# Designing a minibinder for a bdelloid MRH domain-containing protein

Target, an MRH domain-containing protein from Bdelloidea: MGIPAFRHIRNGEFYYSYNPCYPFSEESACINVAICQIYKDESASFILGYNSQVTWSISADGKVTLIYSTDDRQTIVNLVCSQELDQLIINGEYEHKHYNLTLSSKCACWNQC

Starting binder: QGKLTIDKDGTLTHNGSLDGFENLGELLDAVKDYLDKNPDIKLSEEKLAKLEKGMKKLFNVKMKFQMKQKKKKKKKKKQ

Predicted starting complex, target first:
Amino acid sequence: MGIPAFRHIRNGEFYYSYNPCYPFSEESACINVAICQIYKDESASFILGYNSQVTWSISADGKVTLIYSTDDRQTIVNLVCSQELDQLIINGEYEHKHYNLTLSSKCACWNQC
Amino acid sequence: QGKLTIDKDGTLTHNGSLDGFENLGELLDAVKDYLDKNPDIKLSEEKLAKLEKGMKKLFNVKMKFQMKQKKKKKKKKKQ
Repeated sequence: MGIPAFRHIRNGEFYYSYNPCYPFSEESACINVAICQIYKDESASFILGYNSQVTWSISADGKVTLIYSTDDRQTIVNLVCSQELDQLIINGEYEHKHYNLTLSSKCACWNQC
Repeated sequence: QGKLTIDKDGTLTHNGSLDGFENLGELLDAVKDYLDKNPDIKLSEEKLAKLEKGMKKLFNVKMKFQMKQKKKKKKKKKQ
């Protein structure tokens, strides 16, 4: 059992929490999840993905993408090179119940780990 | 428990947990096995290199966040 690697990253009316390696539990709804979306006032929360329900891909140009799903939601996480501290960027809900996030890390850069 | 495929454009897809492969070597072995069983898929040296780069990126990020979790557990126990 883990704790979120990124906790309460804000975008609009919501906070987002994510752990790419270990499930975590947060609020009443998010039990053993990879990604949790929480109303800013914490009145409700929603599961955006499970570690056990993930597809990952490496495109021909070397871009790495993880796609998490639940029964009714799908979340894309792009792994992007950055020389800064590790960051979770909330790109947004681009379509109803479909989310786009970016995990930026120095470790996503060539030979930087 | 996962399904790995590589298409003719060189896109690798794996349906399953990040824990499905213990290390980069296991993933590299799976890719070799897939290509051996699917000779119609012929990837240029450039595409193979980019695929390997992506696999290394994935595992470097995985290892970093596994290490951060272990450090947080140690700090929490000391408190």

The structures here are computed rather than measured, so every effect on binding is a prediction.

## The long helix and the paired strand

What happens if the starting binder takes Lys50Arg, Lys57Glu and Lys72Tyr?

Prediction: Affinity is expected to stay about the same, so the starting binder remains the current lead. Arg50 and Tyr72 keep the old contacts with target Asp61 and Ile3. Glu57 still meets target Ala108 but loses Val64 and a hydrogen bond to the Gly62 backbone, suggesting that this bond is dispensable.

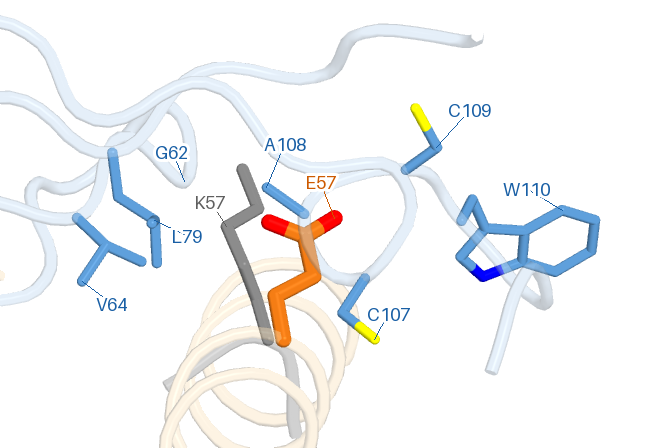
Lys57Glu near target Gly62, Val64 and Ala108, with the old side chain gray, the new one orange and target residues blue. Throughout, dashed lines are the polar contacts of just the one model drawn; the text follows the consensus of the predictions, so the two can differ.

How does a candidate with Thr11Val and Lys72Trp compare?

Prediction: The pair is expected to enhance affinity and becomes the current lead. On the binder's strand, valine replaces threonine's hydroxyl with a methyl and reaches target Ala60 as well as Ser59. On the long helix, Trp72 offers target Ile3 a broad ring instead of a flexible, charged chain. Either nonpolar contact could account for the gain.

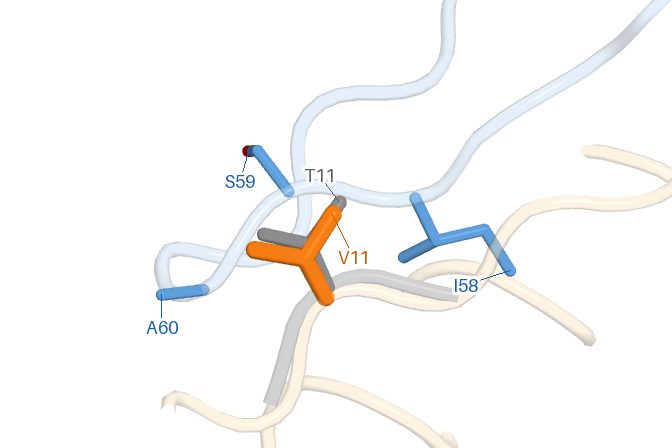
Thr11Val beside target Ile58, Ser59 and Ala60.

What if Val11Thr restores the threonine, alongside Phe21Leu?

Prediction: Reduced affinity is expected, and the current lead stands. Thr11 gives up target Ala60. In a binder loop, Leu21 loses the contact that phenylalanine makes with target Trp56, and binder Gly16 and Leu18 also lose interactions with that tryptophan. The ring may organize this loop, though the substitutions are not tested separately.

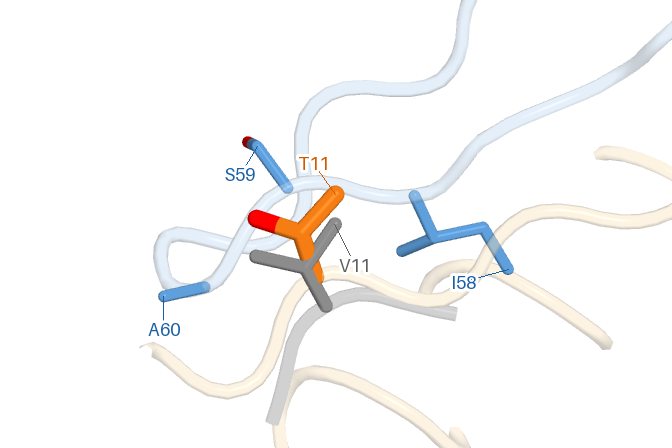
Val11Thr beside target Ile58, Ser59 and Ala60.

## The pocket at target Phe6 and the strand edge

Where do Lys50His, Lys64Asn and Phe65Trp take the design?

Prediction: This candidate is expected to reduce affinity sharply and is set aside. Binder Phe65 occupies a largely nonpolar pocket formed by target Ala5, Phe6, Pro20, Asp86 and Leu103. Tryptophan also touches target Cys21 and Ser105, and His50 adds a hydrogen bond to the target Ala60 backbone, while Asn64 loses the salt bridge to target Asp86. Crowding or the missing Asp86 interaction may outweigh the added contacts.

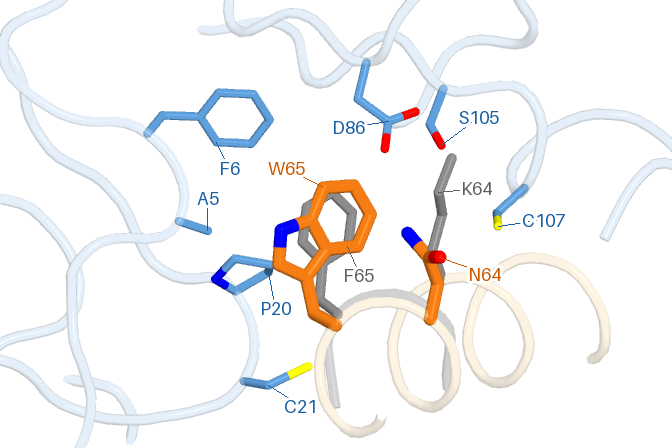
Phe65Trp and Lys64Asn near target Phe6, Pro20, Asp86 and Cys107.

What follows from Asp9Met, Thr13Leu and Lys56His?

Prediction: A large drop in affinity is expected, so none is kept. Binder residues 9 and 13 only graze the target before, and the new ones do no better. His56 trades lysine's hydrogen bond to target Asn111 for contact with Trp110. Binder Val11, Leu12 and Leu18 each lose a contact, hinting that the strand shifts.

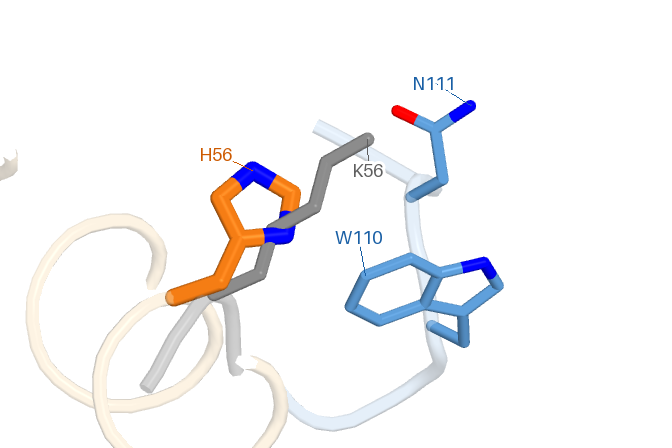
Lys56His beside target Trp110 and Asn111.

How does the binder respond to His14Phe, Asn15Pro and Trp72Lys?

Prediction: These are expected to reduce affinity greatly, and the current lead holds. Phe14 keeps the backbone pairing with target Trp56 but lacks histidine's additional hydrogen bond. Pro15 loses the hydrogen bond to target Thr55, and its ring may distort the strand's end. Lys72 exchanges contact with target Ile3 for a hydrogen bond to the Pro4 backbone. Binder Leu12 and Phe21 also leave target Trp56.

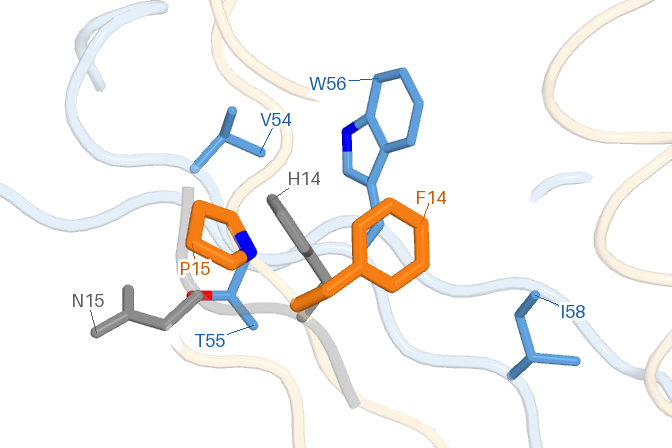
His14Phe and Asn15Pro along target Val54, Thr55 and Trp56.

## The surface around target Ile58

What do Val11Phe and Met55Ile do together?

Prediction: They are expected to reduce affinity and are dropped. Phe11 keeps target Ser59 but touches Ser57 instead of Ala60, while Ile55 meets target Ile58 as methionine does. Compact valine may suit this site better than a ring, or branched isoleucine may sit less comfortably in the helix.

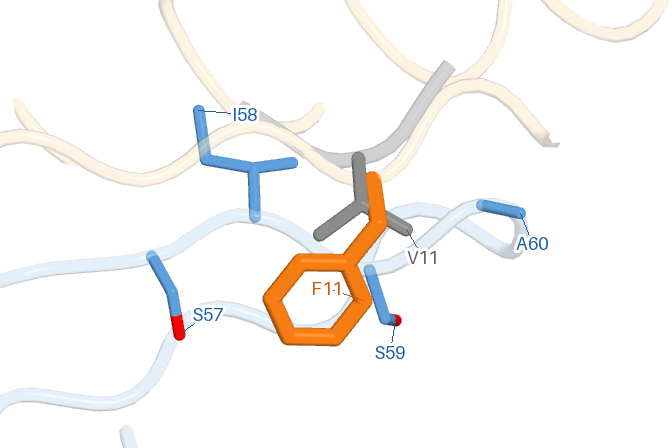
Val11Phe near target Ser57, Ser59 and Ala60.

Next come Leu27Ile, Leu51Phe and Lys53Gln: what is the effect?

Prediction: Affinity is expected to fall steeply, leaving the current lead in place. Leu27, on the binder's first helix, rests against target Trp56, and Leu51 against target Ile58. Their replacements scarcely reach those partners, whereas Gln53 keeps target Trp110. Shape probably matters here as well as hydrophobicity.

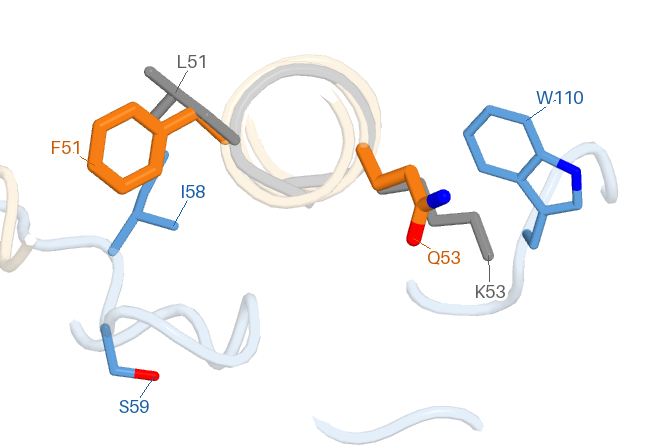
Leu51Phe and Lys53Gln near target Ile58, Ser59 and Trp110.

## The helix face at target Asp86 and Cys107

What about Val61Ala, Phe65Val and Lys68Arg?

Prediction: The trio is expected to reduce affinity substantially and goes no further. Ala61 retains target Leu79 but loses Cys107 and Ala108. Val65 reaches only target Pro20 and Cys21, leaving most of the pocket. Arg68 touches target Phe6 instead of forming a salt bridge with Asp86. Small gains elsewhere apparently cannot make up for the vacated nonpolar surface and lost charge pair.

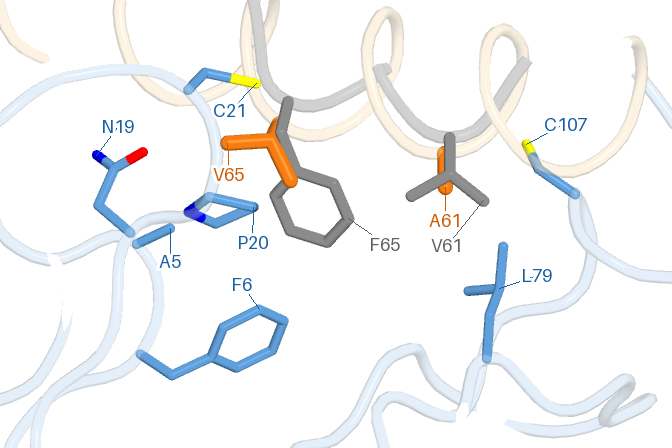
Phe65Val and Val61Ala near target Phe6, Pro20, Leu79 and Cys107.

How does a candidate carrying Leu12Ser and Lys64Tyr fare?

Prediction: Much lower affinity is expected, so the current lead stays. Ser12 loses leucine's contact with target Trp56 and its backbone pairing with target Ile58. Binder residues 11 and 13 take over the pairing from 12 and 14, suggesting that the strand slips by one residue. That seems a likelier cause than Tyr64, which replaces the salt bridge to target Asp86 with a hydrogen bond.

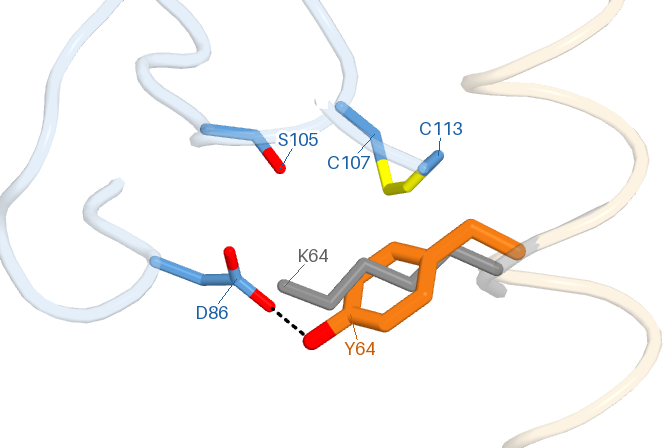
Lys64Tyr near target Asp86, Cys107 and Cys113.

What comes of Gly16Asn, Asn60Tyr and Phe65Leu?

Prediction: The expected reduction in affinity is large, and all are discarded. Asn16 preserves glycine's backbone hydrogen bonds to target Val54 and Trp56. Tyr60 only brushes target Cys107 and Cys113, which asparagine contacts directly. Leu65 keeps just Phe6 and Pro20 of the target pocket, so it may be too small to fill it.

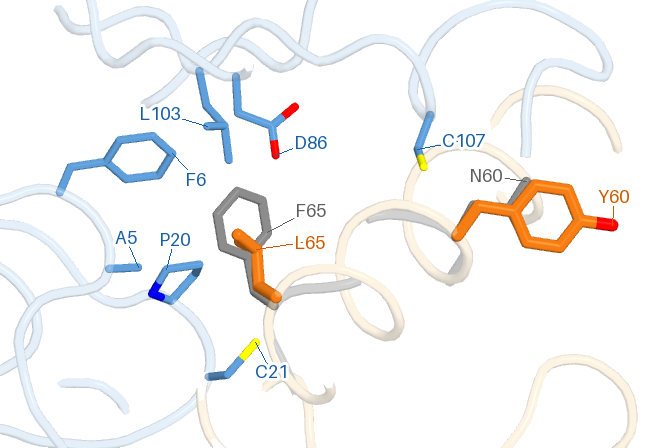
Phe65Leu and Asn60Tyr near target Phe6, Pro20, Leu103 and Cys107.

## Around target Trp56 and the Asp61 loop

What changes with Val11Met and Leu27Tyr?

Prediction: The pair is expected to reduce affinity markedly and is not adopted. Met11 holds target Ser59 but misses Ala60, as threonine and phenylalanine do. Tyr27 still touches target Trp56. Its larger, more polar side chain might fit poorly, but the contacts alone do not explain so large a loss.

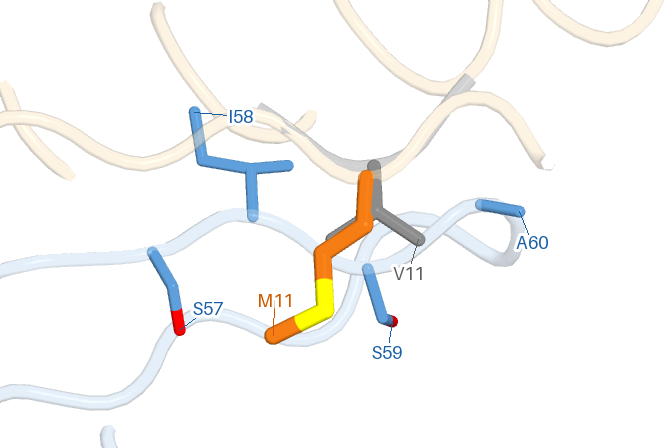
Val11Met near target Ser57, Ser59 and Ala60.

And if the candidate has Lys50Pro and Leu51Phe?

Prediction: Affinity is expected to drop a long way, so the current lead continues. Both residues keep their target partners, Asp61 and Ile58, yet binder Leu18 loses target Leu66 and binder Phe21 loses target Trp56. Proline lacks the backbone NH used in helical hydrogen bonds and may disturb the helix; the bulkier Phe51 could contribute too.

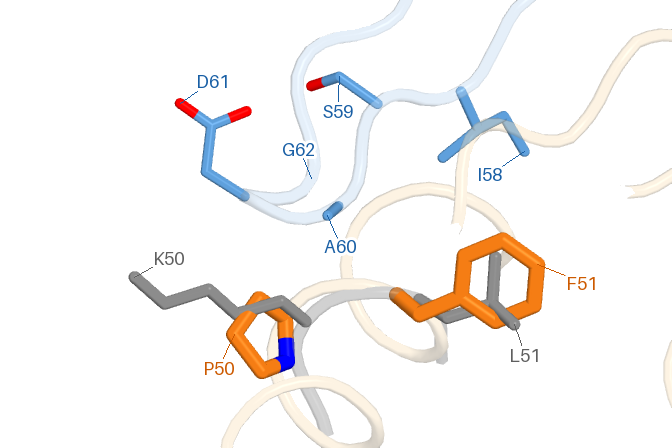
Lys50Pro and Leu51Phe beside target Ile58 and Asp61.

How do Asp9Glu, Phe21Gln and Lys64Arg play out?

Prediction: They are expected to reduce affinity and are left behind. Glu9 stays marginal near target Ala60, and Arg64 preserves the salt bridge to target Asp86. Gln21 loses target Trp56, and binder Gly16 and Leu18 lose the same interactions as with Leu21. This repetition points to a supporting role for the Phe21 ring.

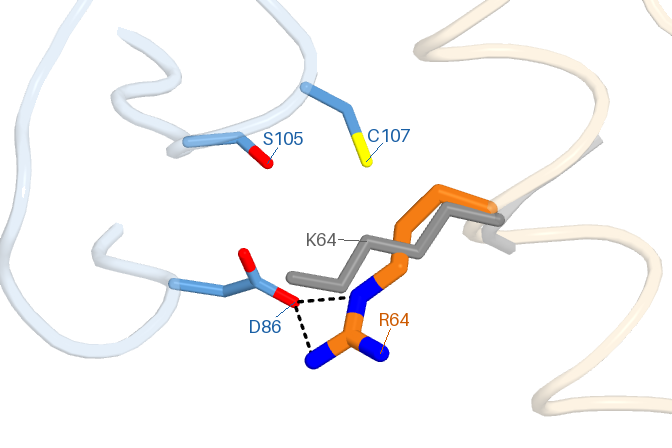
Lys64Arg near target Asp86, Ser105 and Cys107.

## The strand and the helix near target Tyr22

What is the result of His14Phe, Lys53Glu and Gln69His?

Prediction: This candidate is expected to enhance affinity and becomes the current lead. Phe14 gives up a hydrogen bond to target Trp56 but keeps backbone pairing and side-chain contact, perhaps offering a better nonpolar match. Glu53 still meets target Trp110. His69 keeps target Tyr22, while binder Trp72 takes over its contact with target Gly2. No single substitution can claim the gain, but the earlier loss with Phe14 probably owes more to its companions.

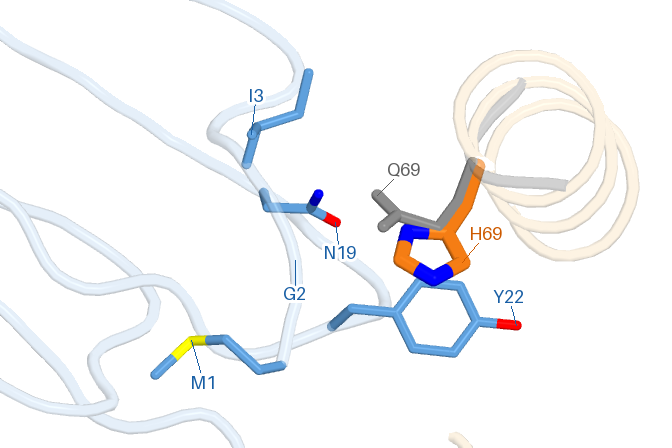
Gln69His near target Gly2, Ile3 and Tyr22.

From there, what do Glu45Pro, Val61Ile and Gln66Glu bring?

Prediction: Little change in affinity is expected, and the current lead is retained. Binder position 45 has no stable target contact either way, and Glu66 keeps target Cys21 and Tyr22. Ile61 exchanges target Ala108 for Leu103, so this site appears to have room for another carbon.

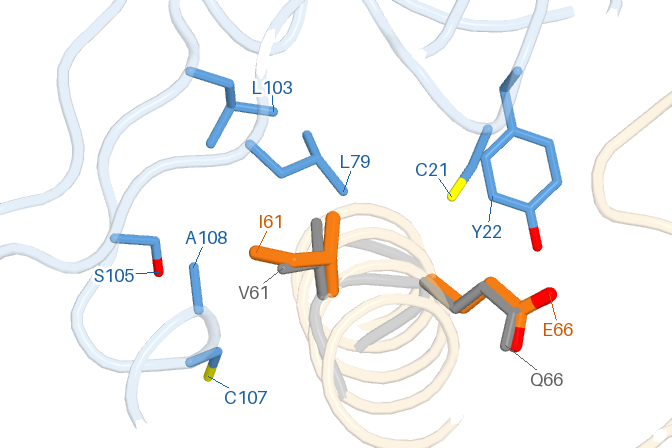
Val61Ile and Gln66Glu near target Cys21, Tyr22, Leu79 and Leu103.

What if Phe14His brings back the histidine, together with Lys62Leu?

Prediction: The combination is expected to reduce affinity strongly and is set aside. His14 regains its hydrogen bond to target Trp56, but binder Gly16 loses its own. Leu62 makes fuller contact with target Cys21 than lysine does. The result is consistent with a preference for Phe14, although Leu62 could also be responsible.

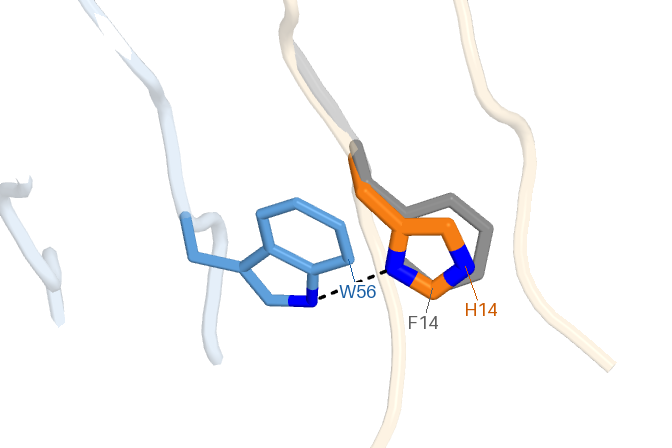
Phe14His beside target Trp56.

## The region of target Asp86

What do Asp19Leu and Lys64His offer?

Prediction: Affinity is expected to hold roughly steady, so neither is carried forward. Leu19 reaches target Cys21 and Tyr22 from a loop position with no stable contact before. His64 replaces the salt bridge to target Asp86 with a hydrogen bond and keeps target Cys107. A gain could be masking a loss, or both could be neutral.

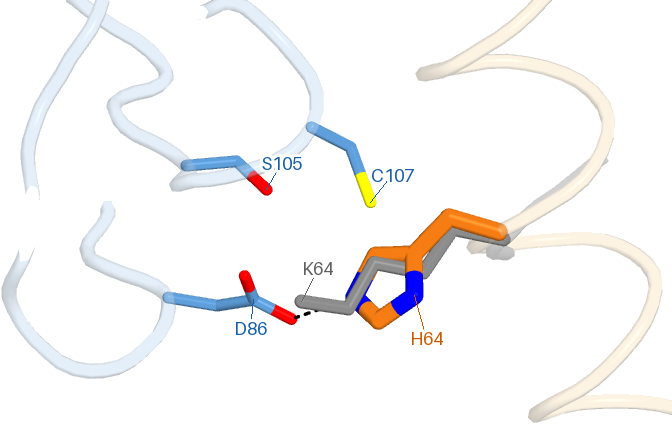
Lys64His near target Asp86, Ser105 and Cys107.

What happens when Lys64His comes with Lys76Leu instead?

Prediction: No appreciable change in affinity is expected, and the current lead stays. Binder position 76 makes no lasting target contact with either side chain, while His64 again hydrogen-bonds to target Asp86. That bond therefore seems an adequate substitute for the salt bridge.

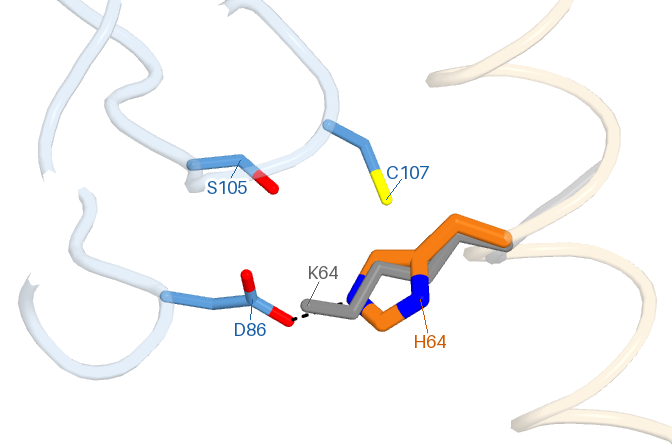
Lys64His beside target Asp86 and Cys107.

## What this target wants from a binder

The best design carries Thr11Val, His14Phe, Lys53Glu, Gln69His and Lys72Trp. It is predicted to bind more strongly than the starting binder, and its interface is modelled with confidence.

Final binder: QGKLTIDKDGVLTFNGSLDGFENLGELLDAVKDYLDKNPDIKLSEEKLAKLEEGMKKLFNVKMKFQMKHKKWKKKKKKQ

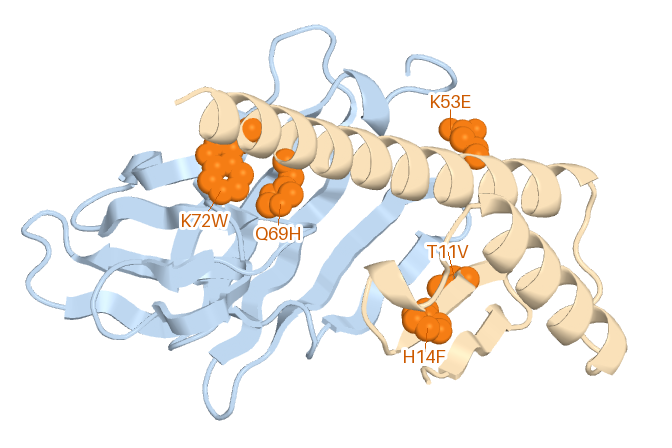
The whole final complex, with the target pale blue, the binder pale orange and the side chains that differ from the start as orange spheres.

Because substitutions come in groups, preferences at single positions are inferences. The predictions favor a binder strand and adjoining loop paired with target Val54, Trp56 and Ile58, with compact Val11 beside it and Asn15 bonding to target Thr55. They favor a nonpolar cluster around target Trp56, made of binder Leu12, Phe14, Leu18, Phe21, Leu27 and Leu58, with binder Leu51 and Met55 covering target Ile58.

Along the binder's long helix, they favor valine or isoleucine at 61, phenylalanine at 65 and tryptophan at 72 against target Ile3. Target Asp86 is well served by binder Lys68 together with lysine or histidine at 64.

They disfavor candidates that shrink or enlarge binder Phe65, remove the Phe21 ring, make Leu12 polar, add bulk at 11, 27 or 51, or put proline at 15 or 50. Across this interface, well-fitted nonpolar side chains and an undisturbed strand pairing appear to matter more than extra contacts or hydrogen bonds.